Designing a minibinder against a DUF4440 domain-containing protein

A surface that mixes exposed hydrocarbon with charges of both signs poses an awkward chemical problem. A binder has to cover the nonpolar patches while finding partners for the polar groups that it deprives of water. The target here, a DUF4440 domain-containing protein from a Saprospiraceae bacterium, presented such a site: a helical face carrying methionine, leucine, glutamines and lysines lay beside strands bearing glutamate and aspartate. All structures were computer models, and all effects on binding were predicted from their interfaces rather than measured.

Target sequence: MKPPKLLSILAICLLVFHCTTQPDTQSLKMELLQSDKDWAGAAKSGDLPKLTTYWADDAINFFPGVPPAIGKEAILELVRKNRSQAGFSLSWEPDKAEVAASGDLGYTYGTFQLSFNNSDSTTVNRTGNYVCVWRKVPGSSWKCIIESTIFSAGL

Starting minibinder, 67 residues: ETDIEGFYDLGDGYSMLIFPSTLDDDKYAAYVFDPNNDQFFKEKYPKTMSLDDIIKDAKKQIKKRKQ

A model of the two together, with the target as the first chain:
């Protein structure tokens, strides 16, 4: 008896699992674009409770000139400090999203605009790009796990 | 008056995801995907354009870029 009865049953079960759903990376890619856009909307409106829902608990933020912010609490502290500046305004928009074939990892990148007032009341304008890496648990929303900010070259 | 937001079939396997731009308050951000579901281009359209005119322009841009 070459194949045991138990091995044959296992093979049938494996074939059934291989016929089940595969991640629809098209739909996930569009969902990720929408998630980044909705996150940008919360940031533009200053809705900090909503804005913080997009970070994973273990998220890391890389921002020019400061140490990495590790975890939601550290990132929120950085965000509150930045937004305490007079004339603060932040907007961004995704340019592209990609999703891995596994459906549980993706990235976005895009463009941002940042403004605030110096101590002499002059307006500082900064533009640049950002990259976000996102994780998705099945049945849950996309969460940002790494955010990196890159200012445009200036004089 | 009513902001455009949604997903639209452009024919020949092309599609468009469109929503209000978060960088330009007077524009939409439109993301056009090819039949392989790769992003073919991104475009911004004035909010003064109707959805029908946006779709027509997106189809024209698809033809132009395929040359």
């Amino acid at each position: 008896m070459k194949p045991p009865k138990l091995l044959s049953i296992l093979a049938i079960c494996l074939l059934v699992f291989h016929c089940t759903t595969q991640p629809d990376t098209q739909s996930l890619k569009m969902e990720l674009l929408q998630s980044d856009k909705d996150w940008a909307g919360a940031a533009k409106s200053g809705d900090l409770p909503k804005l913080t829902t997009y970070w994973a608990d273990d998220a890391i933020n890389f921002f020019p000139g400061v140490p990495p912010a590790i975890g939601k609490e550290a990132i929120l502290e950085l965000v509150r400090k930045n937004r305490s500046q007079a004339g603060f305004s932040l907007s961004w928009e995704p340019d592209k999203a990609e999703v891995a074939a596994s459906g549980d990892l993706g990235y976005t990148y895009g463009t941002f605009q940042l403004s605030f007032n110096n101590s002499d009341s002059t307006t500082v304008n900064r533009t640049g790009n950002y990259v976000c890496v996102w994780r998705k648990v099945p049945g849950s929303s996309w969460k940002c796990i790494i955010e990196s900010t890159i200012f445009s070259a200036g004089l | 008056e009513t902001d455009i937001e949604g997903f639209y079939d452009l024919g020949d396997g092309y599609s468009m995801l469109i929503f209000p731009s978060t960088l330009d308050d007077d524009k939409y951000a439109a993301y056009v995907f090819d039949p392989n579901n790769d992003q073919f281009f991104k475009e911004k359209y004035p909010k003064t354009m109707s959805l029908d005119d946006i779709i027509k322009d997106a189809k024209k841009q698809i033809k132009k870029r395929k040359q």

The binder met the target with its strands and loops. Each round introduced mutations into the parent, meaning the best binder so far, and only an improved variant replaced it.

1. Glutamate 5 to aspartate, together with tyrosine 31 to histidine, left predicted binding essentially unchanged. On the binder's third strand, Tyr31 had rested against target Leu33, Pro94 and Asp95 and hydrogen-bonded to the Pro94 backbone. The smaller histidine ring kept only the Leu33 and Asp95 contacts. Shortening loop residue 5 ended a faint contact with target Gln34 and Lys37, and binder Asn37 lost its hydrogen bond to target Gln26. These interactions seemed dispensable in this setting, but with no gain the parent was retained.

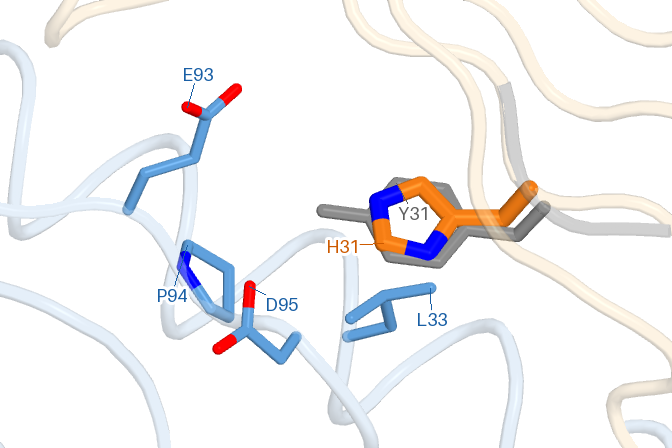
Tyrosine 31 to histidine is shown with the old side chain in gray, the new one in orange, and target Leu33, Glu93, Pro94 and Asp95 in blue. Dashes in these pictures mark polar contacts in a single prediction; the text counts only contacts that most of the models share.

2. Tyrosine 31 to methionine and lysine 42 to isoleucine were strongly disfavored by the calculation and were discarded. In the parent, Lys42 on the fourth strand formed salt bridges with target Glu93 and Asp95 and, like Tyr31, hydrogen-bonded to the backbone of target Pro94. The variant could not be placed reliably on the target, so its contacts were unknown. Losing an aromatic ring and a well-paired positive charge was a plausible cause, although the cost could not be divided between them.

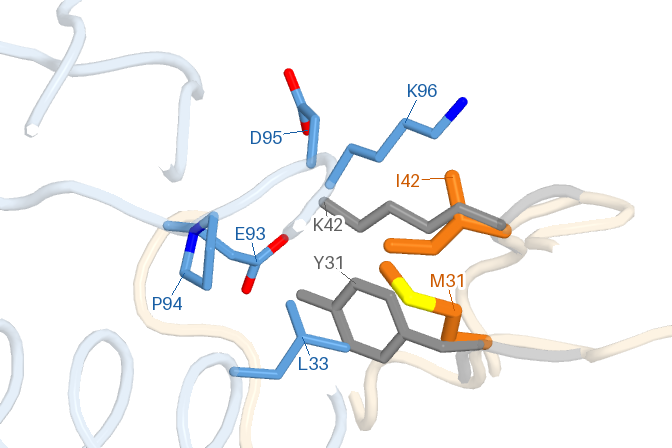
Tyrosine 31 to methionine and lysine 42 to isoleucine are overlaid on the parent's pose, near target Leu33, Glu93, Pro94, Asp95 and Lys96.

3. Arginine 65 to tyrosine improved predicted binding and was carried forward. This position lay in the binder's helix, where neither side chain made lasting contact with the target. Elsewhere, binder Phe19 gained packing against target Gln34. An indirect effect on the fold or its placement was possible, but the contacts did not reveal how it would arise.

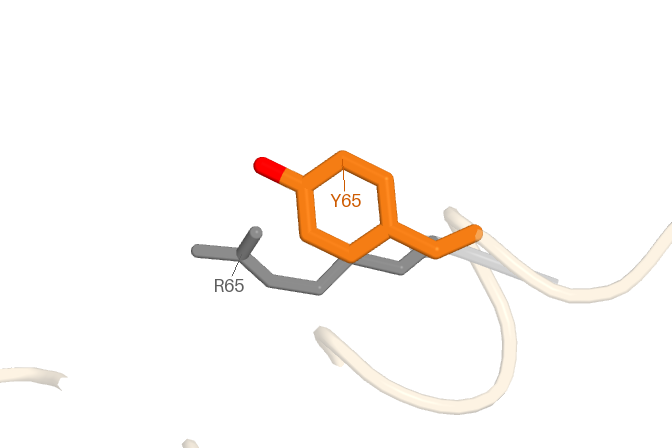
Arginine 65 to tyrosine is shown, with no target residue near enough to draw.

4. With glutamate 5 to glutamine and phenylalanine 19 to tyrosine, predicted binding stayed about the same. Phe19, on the binder's second strand, had lain against target Leu33, Gln34 and Lys37. Tyrosine added a hydrogen bond to Gln34 but gave up Leu33, while binder residue 5 lost its slight touch on Gln34. An exposed hydrogen bond often earns little because it replaces bonds to water, which may have applied here. Neither mutation was kept.

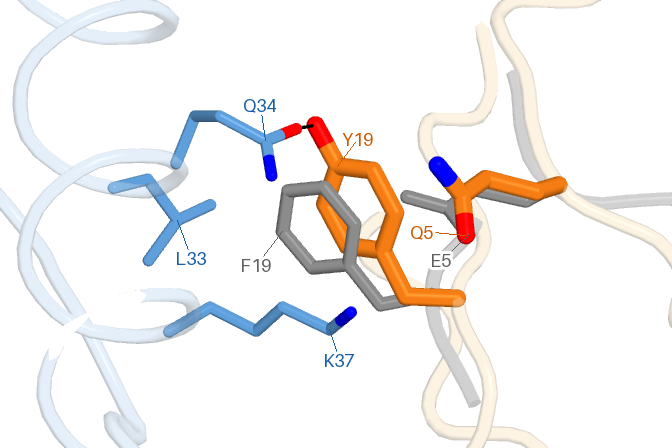
Phenylalanine 19 to tyrosine and glutamate 5 to glutamine appear with target Leu33, Gln34 and Lys37.

5. Phenylalanine 7 to lysine, paired with lysine 56 to alanine, was computed to be favorable, and both entered the parent. On the binder's first strand, Lys7 lay against target Met30 as the phenylalanine had. Lysine can serve this way because its charged tip sits at the end of a hydrocarbon chain. Position 56, in the binder's helix, had no persistent target contact before or after. The contacts offered no clear reason for the gain, and neither mutation was tested alone.

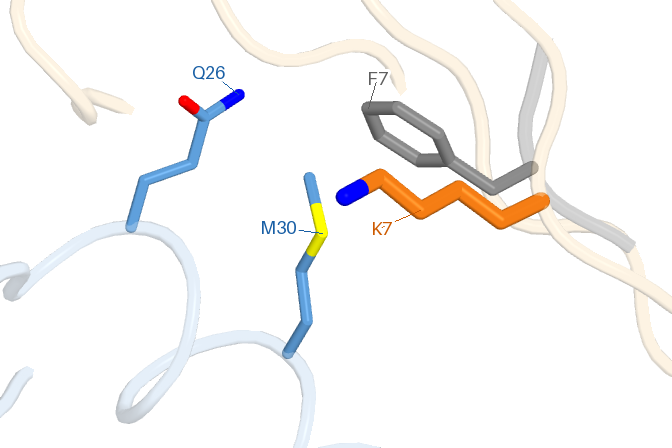
Phenylalanine 7 to lysine is shown beside target Gln26 and Met30.

6. Leucine 17 to phenylalanine and phenylalanine 19 to isoleucine gave stronger predicted binding and were both adopted. In the parent's second strand, Leu17 touched only target Met30, while Phe19 covered target Leu33, Gln34 and Lys37. Afterward, Phe17 spanned Met30 and Leu33, and Ile19 lay against Lys37, joined by binder Pro20. Moving the ring along the strand may have covered the nonpolar patch on the target helix better. The pair prevailed even though binder Asp38 lost a salt bridge to target Lys29 and binder Lys42 lost packing against target Glu93.

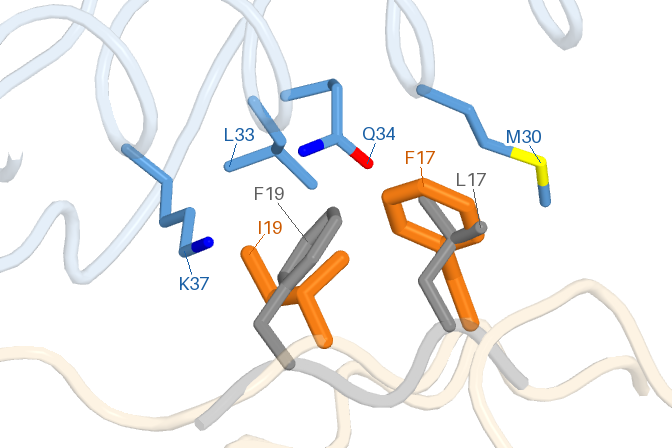
Leucine 17 to phenylalanine and phenylalanine 19 to isoleucine appear with target Met30, Leu33, Gln34 and Lys37.

7. Lysine 42 to leucine and lysine 44 to tyrosine sharply reduced predicted binding, so the parent stood. These fourth-strand lysines had both formed salt bridges to target Glu93, with Lys42 also engaging target Asp95 and the Pro94 backbone. Leu42 merely leaned on Asp95, and Tyr44 on Glu93. Covering carboxylates while removing their countercharges is usually costly and was the likely problem. Contacts to target Gln26 and Met30 were also lost, and new hydrogen bonds from binder Tyr31 to target Glu93 and from the binder's Pro20 backbone to target Lys37 did not compensate.

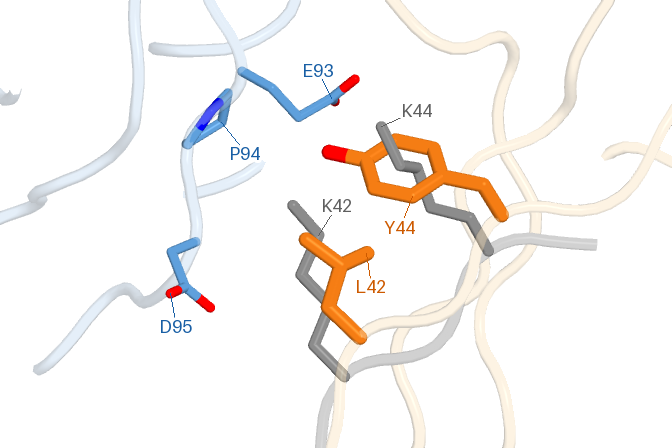
Lysine 42 to leucine and lysine 44 to tyrosine are shown with target Glu93, Pro94 and Asp95.

8. Glutamate 5 to serine and proline 20 to aspartate were computed to be roughly neutral and were not retained. Binder residue 5 had no stable target contact in either form. Pro20, on the binder's second strand, had rested against target Lys37, whereas aspartate only grazed it. Placing an acid near a lysine was not enough to produce a salt bridge.

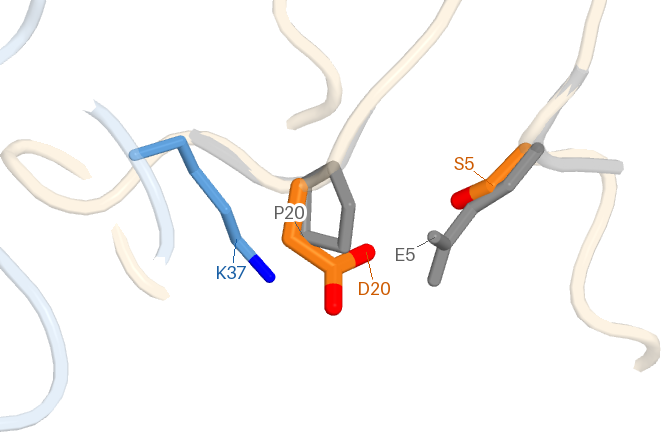
Proline 20 to aspartate and glutamate 5 to serine appear with target Lys37.

9. After phenylalanine 17 to histidine and leucine 23 to tyrosine, predicted binding was weaker, and the variant was set aside. Binder His17 kept target Met30 and hydrogen-bonded to target Gln26, but no longer reached Leu33. In a binder loop, Leu23 had nestled against target Ser91, Trp92, Glu93, Thr111 and Gln113. Tyrosine exchanged Ser91 for Phe112 and added a backbone hydrogen bond to Gln113. Among other shifts, binder Lys7 left target Met30 and binder Tyr31 lost packing against target Pro94. Poorer nonpolar coverage of the helix, excess bulk in the loop, or both could have been responsible.

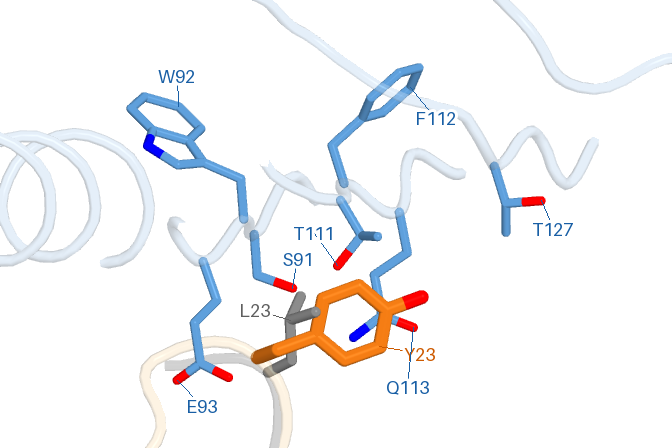
Leucine 23 to tyrosine is shown among target Ser91, Trp92, Glu93, Thr111, Phe112, Gln113 and Thr127.

10. Tyrosine 8 to histidine, combined with proline 20 to aspartate, was favored by the calculation and became the parent. Position 8, on the binder's first strand, made no sustained target contact with either ring, and Asp20 again only brushed target Lys37 where proline had packed. The contrast with round 8 suggested that the accompanying mutation mattered, but neither change was isolated, and the contacts did not explain the improvement.

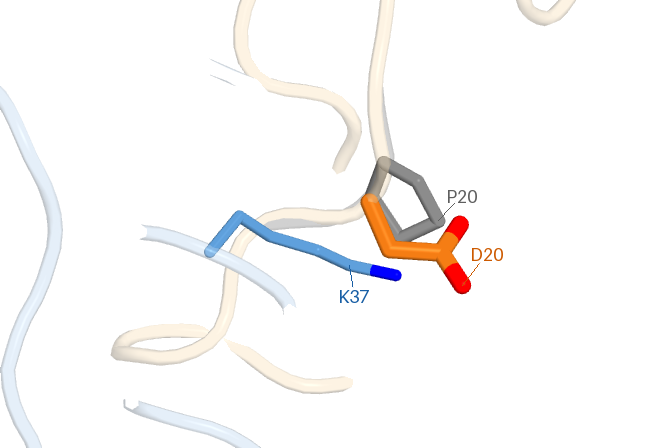
Proline 20 to aspartate is shown next to target Lys37.

11. Glutamate 1 to methionine and threonine 2 to glutamate made no appreciable difference to predicted binding. These residues at the binder's amino terminus did not engage the target before or after, so the relocated negative charge found no partner there. The parent was kept.

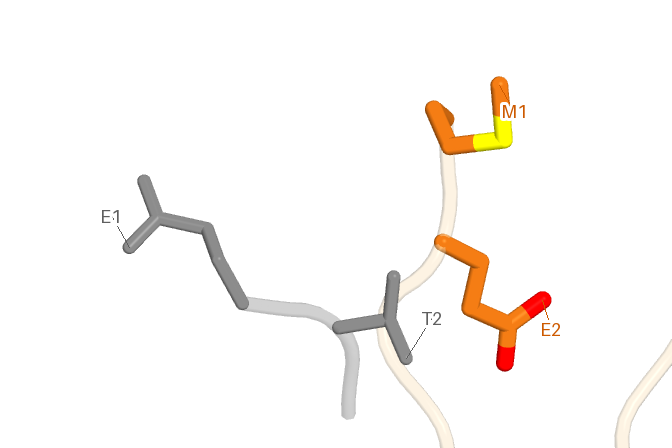
Glutamate 1 to methionine and threonine 2 to glutamate are shown with the old binder overlaid on the new pose and no target residue within drawing range.

12. Isoleucine 62 to valine left predicted binding about level and was not adopted. The mutation trimmed one carbon from a side chain in the binder's helix, and neither version held a contact with the target.

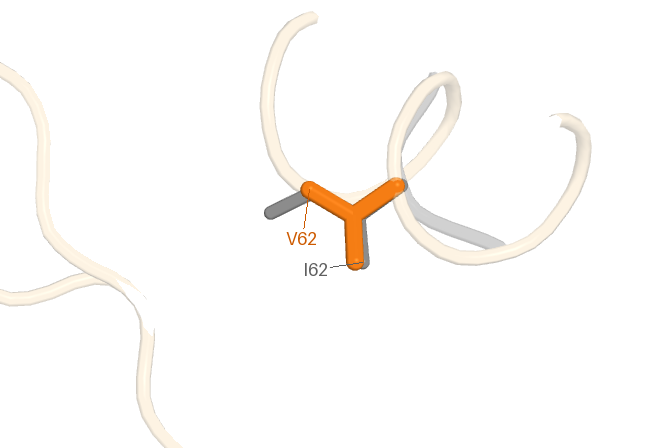
Isoleucine 62 to valine is shown, with the target too distant to draw.

13. Isoleucine 19 to glutamate and aspartate 20 to isoleucine were computed to be highly unfavorable and were dropped. Binder Glu19 preserved the packing against target Lys37 and added a salt bridge to it, along with a hydrogen bond to target Gln34. Ile20, like aspartate, scarcely reached Lys37. Some contacts appeared elsewhere, but binder Lys7 and Ser15 lost their hydrogen bonds to target Gln26, and Lys7 came away from target Met30. These losses, the cost of dehydrating glutamate, or an exposed isoleucine may have outweighed the gains. A new salt bridge was thus a poor guide to the whole interface.

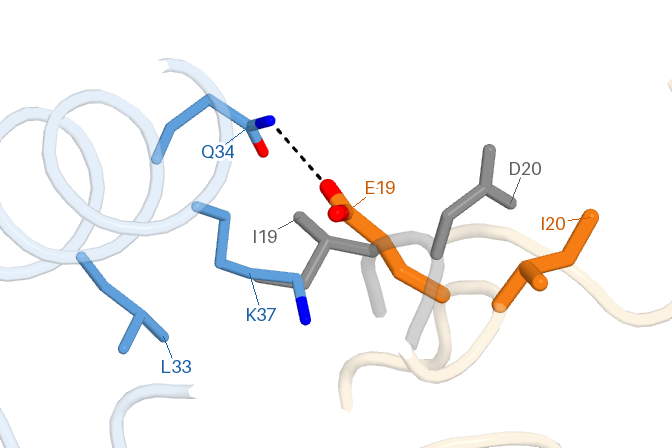
Isoleucine 19 to glutamate and aspartate 20 to isoleucine appear with target Leu33, Gln34 and Lys37.

14. Glutamate 1 to methionine and lysine 63 to glutamate were neither favored nor disfavored by the calculation. Neither the binder's terminus nor helix position 63 had steady contact with the target in either design, which probably explained why even a charge reversal mattered so little. The parent remained in place.

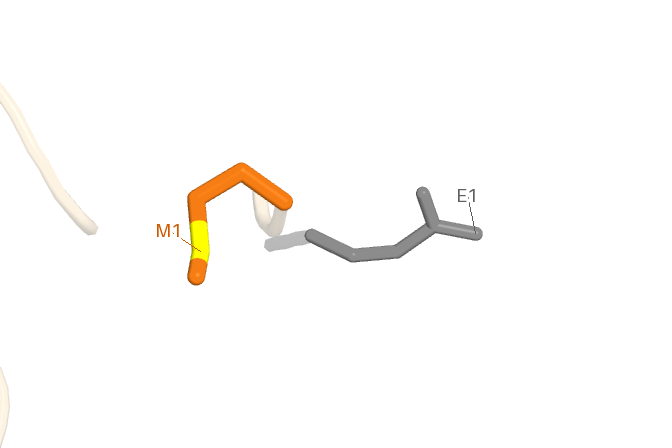
Glutamate 1 to methionine is shown, with no target residue close enough to include.

15. Phenylalanine 17 to methionine and alanine 29 to glutamate made predicted binding much weaker and were rejected. In the parent, Phe17 covered target Met30, Leu33 and Gln34, while Ala29 on the third strand lay just within reach of target Glu93. No trustworthy arrangement of the new complex emerged, so any explanation rested on the parent. Glutamate could have crowded and repelled Glu93, and flexible methionine could have covered the helix less well than a broad ring.

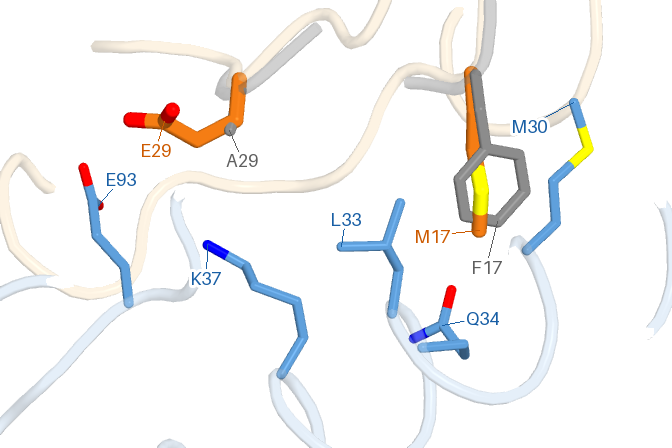
Phenylalanine 17 to methionine and alanine 29 to glutamate are shown with target Met30, Leu33, Gln34, Lys37 and Glu93.

16. Glutamate 5 to serine and valine 32 to leucine left predicted binding effectively unchanged. Neither binder position made a lasting target contact in either form, although residue 32 lay between the interface residues Tyr31 and Phe33. This fitted the way side chains alternate between the faces of a strand. A close approach of like charges, binder Asp38 and target Glu98, disappeared without evident benefit, and the parent was retained.

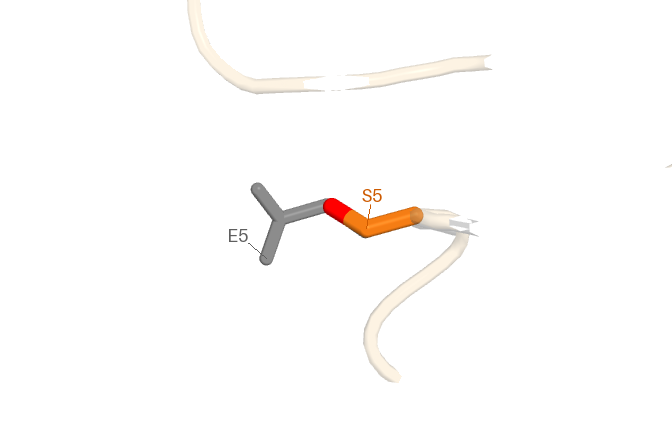
Glutamate 5 to serine is shown, with no target residue nearby to draw.

17. Aspartate 53 to glutamate and lysine 63 to glutamate were computed to be about neutral and were not carried forward. Both lay in the binder's helix, where neither the original residues nor the glutamates formed a stable contact with the target.

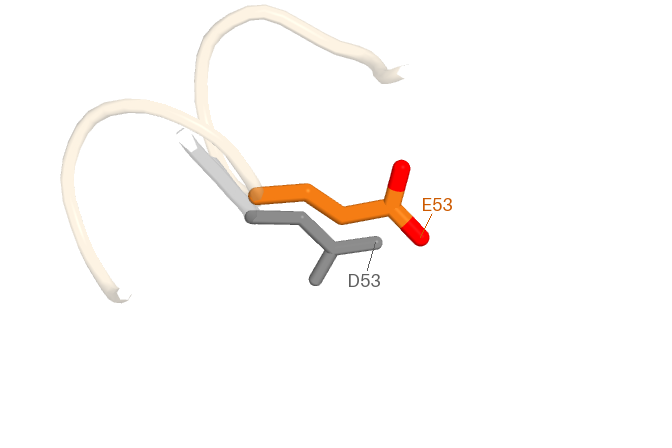
Aspartate 53 to glutamate is shown, with no target residue in drawing range.

The best design was the parent established in round 10, whose predicted binding was far stronger than that of the starting binder. It carried phenylalanine 7 to lysine, tyrosine 8 to histidine, leucine 17 to phenylalanine, phenylalanine 19 to isoleucine, proline 20 to aspartate, lysine 56 to alanine and arginine 65 to tyrosine, and its interface was modelled with confidence.

Final sequence: ETDIEGKHDLGDGYSMFIIDSTLDDDKYAAYVFDPNNDQFFKEKYPKTMSLDDIIADAKKQIKKYKQ

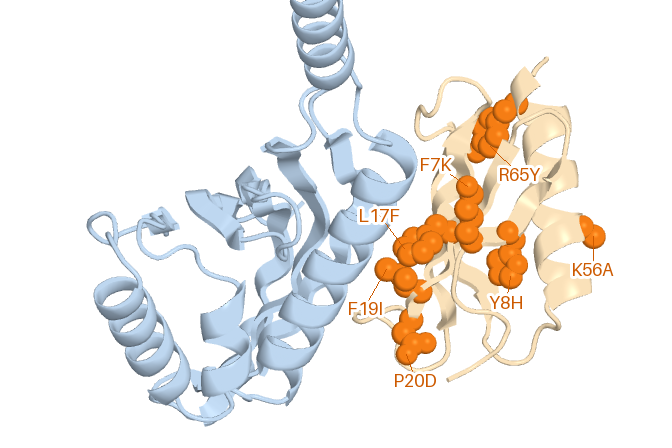
The whole final complex is shown with the target in pale blue, the binder in pale orange, and side chains that differ from the start as orange spheres.

Against the target helix, the predictions favored nonpolar coverage: phenylalanine at binder position 17 over target Met30 and Leu33, paired with isoleucine at 19 against target Lys37. Binder Phe33 and Lys7 also covered Met30, while binder Lys7, Ser15 and Asn37 hydrogen-bonded to target Gln26. Against the target strands, they favored lysines at binder positions 42 and 44 facing the acidic patch of Glu93 and Asp95, a ring at 31, where histidine was tolerated, and leucine at 23. Binder Ser21 and Thr22 bonded to target Glu93, and binder Asp25 to target Lys44, although these were never varied.

The predictions disfavored variants that replaced the lysines at 42 and 44 with uncharged side chains, put an acid at 19 or 29, or gave up Phe17. Each of those warnings came from paired mutations, and some gains involved positions away from the interface. Overall, the calculations preferred a binder that kept hydrocarbon over the helix and positive charge beside the acidic strand, even when an alternative offered new hydrogen bonds.